# Shaping a nanobody against a Providencia nucleotidyltransferase domain protein

How does a binder grip a surface that mixes acidic side chains with tryptophans, tyrosines and a few positive charges? Covering nonpolar atoms is generally favorable, but each polar group taken out of water needs a new partner. This is the problem posed by a largely helical site on the polymerase beta nucleotidyltransferase domain-containing protein from Providencia.

Target sequence: MAIDRQGRITTLAPVEYQAQFKQVIDDAIAHLKLSLNNRLHSIYVYGSVAKGQAVQYRSDLDLCLILTQKLNETEQRQLNEAHSYLEKTHDIVSKIDFDIGILADVIDECNQFSWGYWLKHHCRCVFGDDLSLRFAPFLPSKDIAIAVNGDFVDVLTQYIDELKNTADANKRRLIQRAAARKLLRSTNILHDNNDTSWPESLNEYAERVMALFPECKEQIHYFLQESYQPQDNTNIFISKLEHFILWLNKHYLQQQ

Starting nanobody: EVQLLESGGGEVQPGGSLRLSCAASGFTVGSSYMSWYRQAPGKQREWVSYISISGRTEYAESVKGRFTISRDNAKNTLYLQMSSLRAEDTAVYYCAKEPRGPGFKALGGAEAVWGQGTLVTVKP

Backbone model:
């Protein structure tokens, strides 16, 4: 993620959506409006589709949905049906992810370094009133690093449990990839407030932590490989992941 | 590991009160989005109440004014104070740690974690 001339984290460039993915976005907007009606405040795209870098049949469609309040049982069922329909209809994407926020939480000051940062720097509004306009671009900071990645022990432990309980080898490889990606991004938890840089790509997260802690280079190269093409035995992957979680958490706690 | 352990369920007469507790381990309740859900026999699980990281609360219309969600950060425990209970409140009640805000799924955020449930029976 680049830093602008004022030292702030950059926002996504307003590139044209790739035509086939634009059709999926438009269909999703239409179906979500019907399914959620007055509950739907705004919709945002993030990830590779938002960057104009999606690959047909491989990339997810990642949507952030901001709702006026928590859904009741009927509304949740309608959302689940819309999700199923959209995934069934649009095989060009490998998955459609809905990340849901509640409007009152999203605009709450205590969430500026989580929701505010996310909407400002990772999202492009495609429906409704764009909440990202409420925020100036953010400076790199420890507060954002904690807000985004402070859950890394919990999340990575859940991936380990999921790996232990997944029999299908192909599904285990997808989980290994996701865990490796989360681990690499989570190294940002070691951000120093005097650091004016801010990583964006997995390579940038890797390069930064290796520069700060050369002793982790072999481990980081391992997880970088697993983040692209997971190949290792699941038990070996789990063992290496558990070890690095302890290393990362130790260094994080020392900085507190 | 993240664990949630509900307690405080039982039998109560209509109009009565119960306080449900959810003891959490492996994470901090005060830094998490937390909810109560319930599932009546033969029905789908439904949301009951929510408390945000900032402490803002929300309630399903069916329980608004009768139920109060709260937390005790020193005990790492979530509570649901239920009053004016009705027969239709009979259900298994579940505590949930919600995902850390939806935007973080793309960054590998965790799924919701559920407790085992505690049964509340309001006598007819």
């Amino acid at each position: 993620m680049a830093i602008d001339r004022q030292g702030r984290i950059t926002t996504l460039a307003p590139v044209e959506y790739q035509a086939q993915f634009k059709q999926v976005i438009d269909d999703a907007i239409a179906h979500l409006k019907l399914s959620l009606n007055n509950r739907l405040h705004s919709i945002y795209v993030y990830g590779s589709v938002a960057k104009g870098q999606a690959v047909q049949y491989r990339s997810d469609l990642d949507l952030c949905l901001i709702l006026t309040q928590k859904l009741n049982e009927t509304e949740q069922r309608q959302l689940n049906e819309a999700h199923s329909y959209l995934e069934k209809t649009h095989d060009i994407v490998s998955k459609i992810d809905f990340d849901i926020g509640i409007l009152a939480d999203v605009i709450d000051e205590c969430n500026q370094f989580s929701w505010g940062y996310w909407l400002k720097h990772h999202c492009r509004c495609v429906f409704g009133d764009d909440l990202s306009l409420r925020f100036a671009p953010f400076l790199p900071s420890k507060d954002i690093a904690i807000a985004v990645n402070g859950d890394f022990v919990d999340v990575l432990t859940q991936y380990i449990d999921e790996l232990k309980n997944t029999a299908d080898a192909n599904k285990r490889r997808l989980i290994q990839r996701a865990a490796a990606r989360k681990l690499l991004r989570s190294t940002n938890i070691l951000h120093d407030n005097n650091d004016t840089s801010w990583p964006e790509s997995l390579n940038e997260y890797a390069e930064r932590v290796m520069a700060l802690f050369p002793e982790c280079k072999e481990q980081i190269h391992y997880f970088l490989q697993e983040s692209y093409q997971p190949q290792d035995n699941t038990n070996i992957f789990i063992s290496k992941l558990e070890h690095f979680i302890l290393w990362l958490n130790k260094h994080y706690l020392q900085q507190q | 590991e993240v664990q949630l352990l509900e307690s405080g369920g039982g039998e109560v007469q209509p109009g009565g009160s119960l306080r449900l507790s959810c003891a959490a381990s492996g994470f901090t309740v005060g830094s998490s989005y937390m909810s109560w859900y319930r599932q009546a026999p033969g029905k789908q699980r439904e949301w009951v109440s929510y408390i945000s990281i900032s402490g803002r609360t929300e309630y399903a219309e069916s329980v608004k004014g009768r139920f109060t969600i709260s937390r005790d950060n020193a005990k790492n425990t979530l509570y649901l104070q239920m009053s004016s209970l009705r027969a239709e409140d009979t259900a298994v009640y579940y505590c949930a740690k919600e995902p850390r805000g939806p935007g973080f799924k793309a960054l590998g955020g965790a799924e919701a974690v559920w407790g085992q449930g505690t049964l509340v029976t309001v006598k007819p």

All structures and changes in binding described here come from computation, not experiment. Residues are numbered sequentially along each chain, without an antibody numbering scheme. Every swap is made in the nanobody, and each mutant is compared with the working design, the best so far.

1. What does Y33F, which removes a hydroxyl from CDR1, do? The mutant ranks far worse and is dropped. Y33 rests against target D105 and hydrogen-bonds to target N111. Phenylalanine cannot make that bond and might leave a nonpolar ring in polar surroundings, but the mutant has no reliable modelled placement to confirm this.

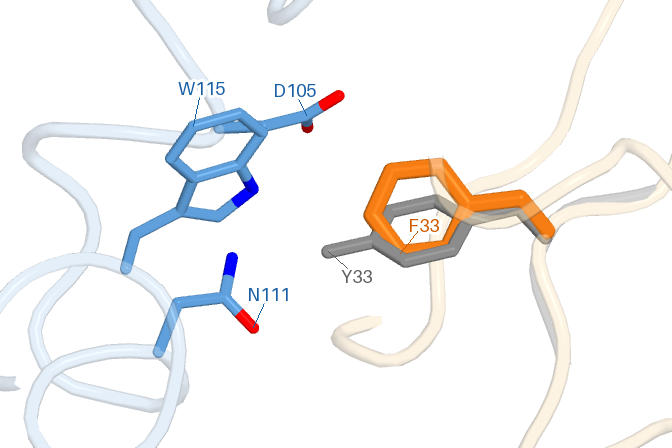
Y33F is overlaid on the earlier pose near target D105, N111 and W115, with the old side chain gray, the new one orange and target residues blue. The close-ups each come from a single predicted structure, whose polar contacts are dashed; the description keeps to bonds found in a majority of the models.

2. What happens when two glycines gain side chains, through G26R in CDR1 and G108V in CDR3? The result is a far poorer predicted binder, and both glycines stay. G26 only grazes target D154, while G108 brushes target V155, Y159 and K182. The mutant cannot be placed with confidence, so crowding or lost flexibility at either position remains a guess.

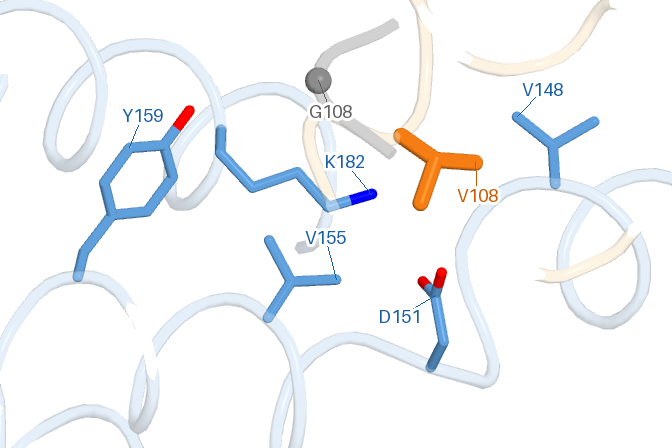
G108V is shown with target V148, D151, V155, Y159 and K182.

3. How does the charge-preserving swap R56K fare in CDR2? It ranks far lower, so arginine remains. R56 lies against target A104 and forms a salt bridge with target D105. Lysine's contacts are uncertain, but the result suggests that arginine's reach and flat, multi-donor tip matter beyond its charge.

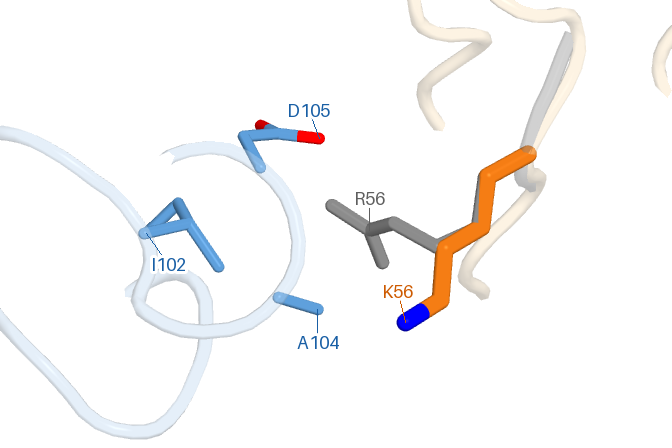
R56K is overlaid on the earlier pose beside target I102, A104 and D105.

4. What comes of pairing Y33Q in CDR1 with K105A in CDR3? This mutant ranks far better and becomes the working design. Q33 gives up the bond to target N111 and only skims target D105. Where binder K105 leaned on target D99, A105 hydrogen-bonds to it through the backbone. Elsewhere, binder E58 gains contacts with target Q69 and K70, and binder L107 gains a backbone hydrogen bond to target R185. Smaller side chains may let the nanobody settle differently, though this pair alone cannot assign credit.

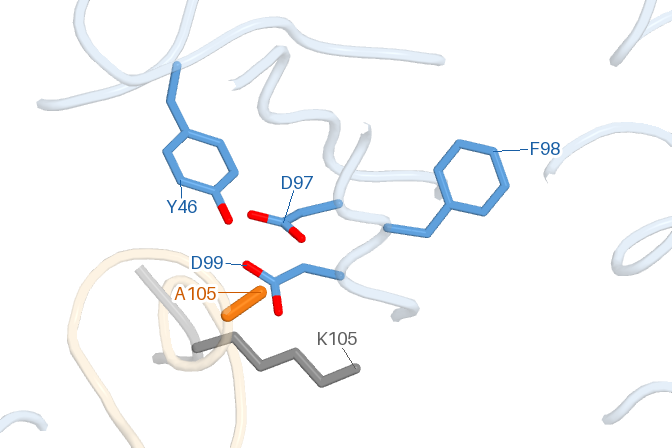
K105A is shown with target Y46, D97, F98 and D99.

5. Where do S54T in CDR2 and G103R in CDR3 leave the design? It ranks lower, and neither swap is kept. R103 preserves glycine's backbone bond to target D99, adds salt bridges to target D97 and D99, and bonds to the backbone of target F98. However, T54 loses serine's hydrogen bond to target D108, and binder L107 loses its bond to target R185. The losses may outweigh the new salt bridges, with either swap responsible.

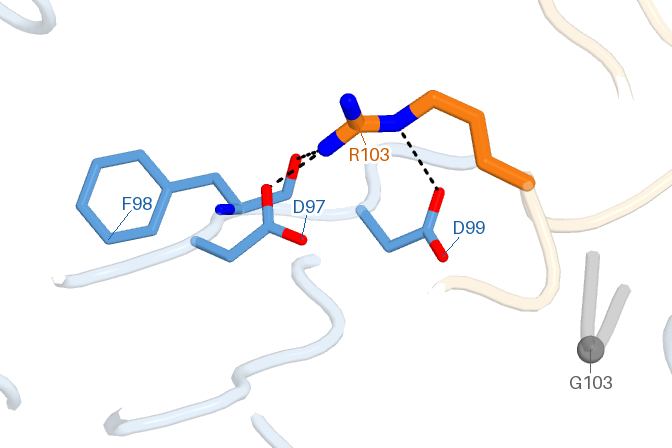
G103R appears with target D97, F98 and D99, the old binder overlaid on the new pose.

6. Do R100F and A112N, both in CDR3, change the ranking? It stays about the same, and the working design stands. R100 hydrogen-bonds to the backbone of target I146 and A147 and touches target D151, whereas F100 rests on target S114. Position 112 makes no lasting contact either way, and binder L107 loses contacts with target W118 and R185. The contacts do not explain why these losses cost so little.

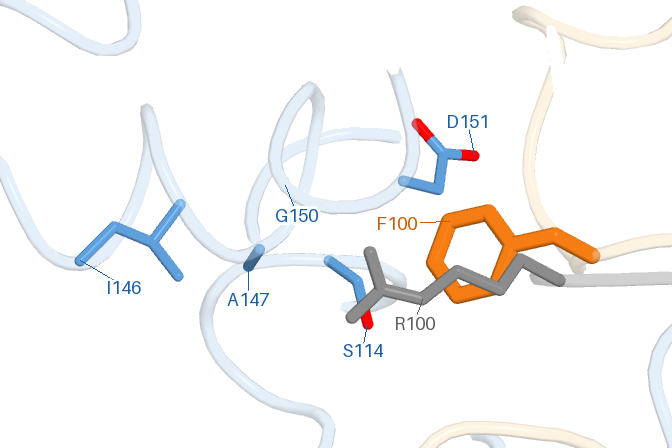
R100F is shown with target S114, I146, A147, G150 and D151.

7. What if Q33Y restores the CDR1 tyrosine while A105 stays? The mutant ranks far worse, so glutamine is retained. Tyrosine regains its contacts with target D105 and N111, and binder F104 meets target S114. Meanwhile binder E58 loses target Q69, P102 loses target S114, and L107 loses its bond to target R185. This single swap shows that Q33 matters here, perhaps because a bulky ring gains local contacts at the expense of the wider fit.

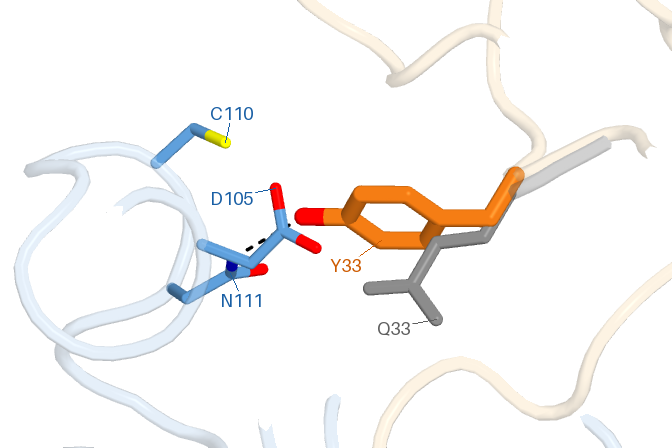
Q33Y is shown with target D105, C110 and N111.

8. How does trimming a CDR2 acid with E58A turn out? It gives a far poorer predicted binder and is discarded. E58 lies along target Q69 and hydrogen-bonds to the backbone of target K70. No trustworthy arrangement emerges for the mutant, but alanine presumably lacks the length and polar tip to hold this loop.

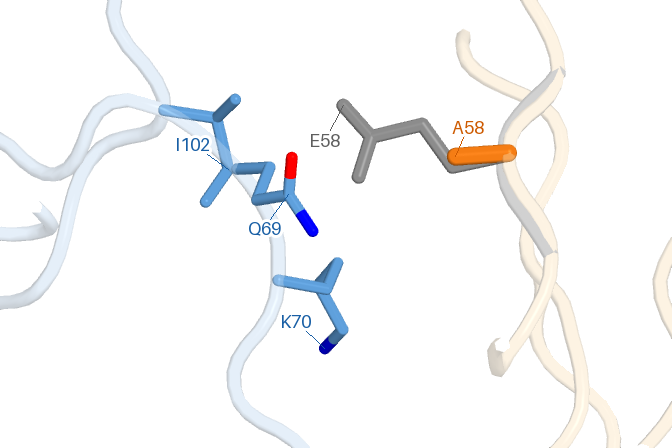
E58A is overlaid on the earlier pose near target Q69, K70 and I102.

9. What is the effect of P102M in CDR3? The mutant ranks higher and is carried forward. Methionine touches the same target residues as proline, S114, W115 and W118, while binder V2 newly meets target Q158. A flexible, sulfur-containing chain plausibly fits the tryptophans more closely, and removing proline may also relax the loop.

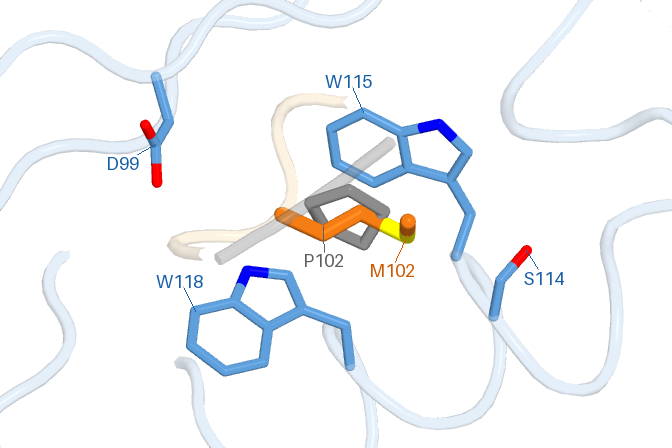
P102M is shown with target D99, S114, W115 and W118.

10. What follows from F27L in CDR1 together with F104W in CDR3? The pair makes a better predicted binder, and both swaps join the working design. L27 has only slight contact with target D154, where F27 sat firmly. W104 leaves phenylalanine's partner, target V148, and merely brushes target D99. Binder T28, however, now hydrogen-bonds to target D154, and binder E58 presses against target K70. The benefit may therefore be indirect, and it cannot be assigned to either swap.

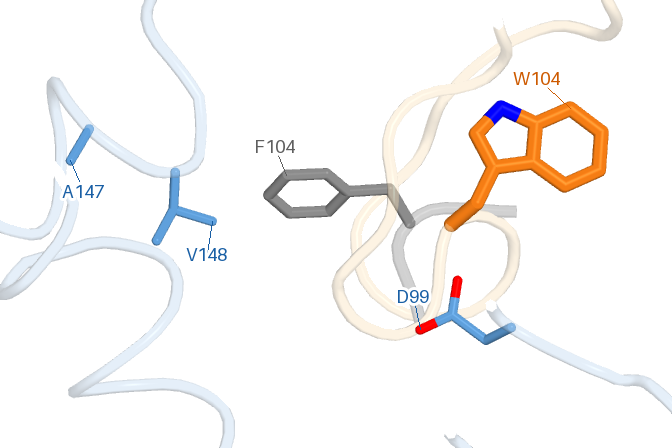
F104W is shown with target D99, A147 and V148.

11. How do the polar swaps S54N in CDR2 and A110S in CDR3 compare? The mutant ranks about level and is not adopted. Position 54 trades a hydrogen bond with target D108 for one with target N111. S110 keeps alanine's contact with target Q158 and adds a hydrogen bond there, but loses target Y159. These exchanges may roughly cancel.

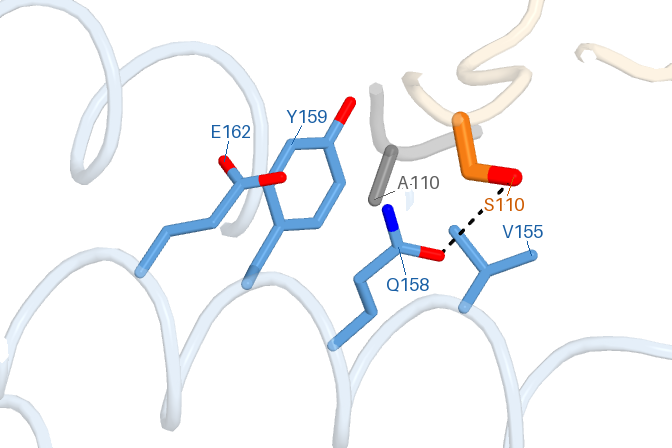
A110S is shown with target V155, Q158, Y159 and E162.

12. What happens when M102P returns proline to the altered CDR3? The ranking falls far lower, and methionine stays. Proline still touches target S114, W115 and W118, but lacks the backbone hydrogen bond that M102 now makes to target D99. Its constrained backbone, with no amide hydrogen, may explain that loss. Because methionine also ranks higher in mutant 9, before this bond appears, side-chain fit or loop freedom probably contributes too.

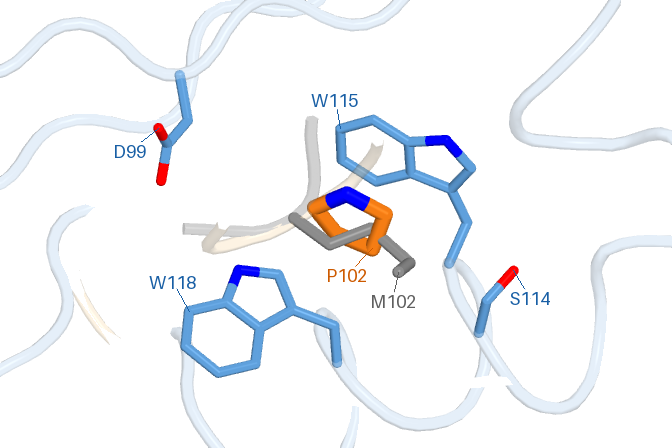
M102P is shown with target D99, S114, W115 and W118.

13. Where does E58D in CDR2, combined with G103I in CDR3, rank? It ranks far worse, and both swaps are set aside. D58 keeps the charge but loses glutamate's hold on target Q69 and K70, probably because it is shorter. I103 reaches target W118 but gives up glycine's backbone bond to target D99. Either loss could account for the drop.

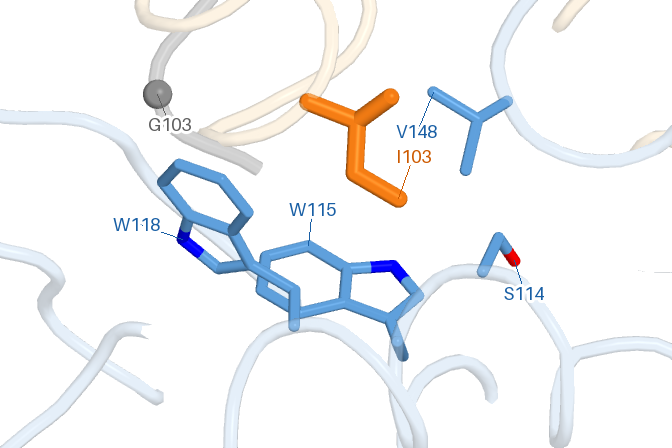
G103I appears with target S114, W115, W118 and V148, the old binder overlaid on the new pose.

14. What does G103V do on its own in CDR3? This mutant is a poorer predicted binder, so glycine remains. Like isoleucine, valine exchanges the backbone bond to target D99 for contact with target W118. Binder M102 also slips from target S114, and binder E58 stops pressing on target K70. Every mutant with a side chain at position 103 ranks lower, which suggests that the loop needs glycine's small size or flexibility, although only valine is tried alone.

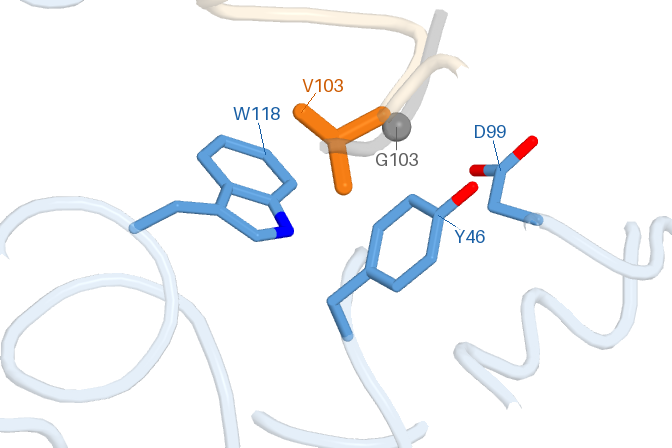
G103V is shown with target Y46, D99 and W118.

The best design overall is mutant 10, which carries F27L, Y33Q, P102M, F104W and K105A. It ranks far better than the starting nanobody, and its interface is predicted with confidence.

Final sequence: EVQLLESGGGEVQPGGSLRLSCAASGLTVGSSQMSWYRQAPGKQREWVSYISISGRTEYAESVKGRFTISRDNAKNTLYLQMSSLRAEDTAVYYCAKEPRGMGWAALGGAEAVWGQGTLVTVKP

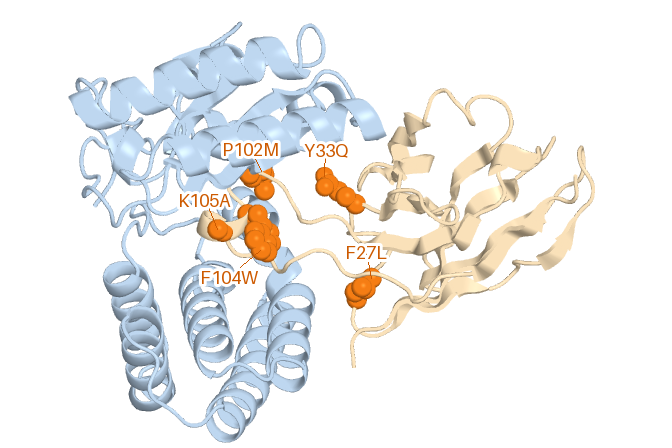
The final complex shows the target in pale blue and the binder in pale orange, with side chains that differ from the start as orange spheres.

Against this target, the predictions favor a CDR3 that lays a flexible nonpolar side chain, M102, on target W115 and W118, while the backbone of M102 and G103 bonds to target D99. In CDR2 they favor long charged residues, with R56 reaching target D105 and E58 holding the target's Q69–K70 loop. At binder position 33, they prefer glutamine to an aromatic ring. Binder positions 54, 100, 110 and 112 appear more tolerant, though they are changed only in pairs.

The predictions disfavor lysine at binder position 56, a shorter side chain at 58, proline at 102 and added bulk at 103. They also caution against enlarging binder G26 and G108 together, and against gaining a local contact while loosening the rest of the interface.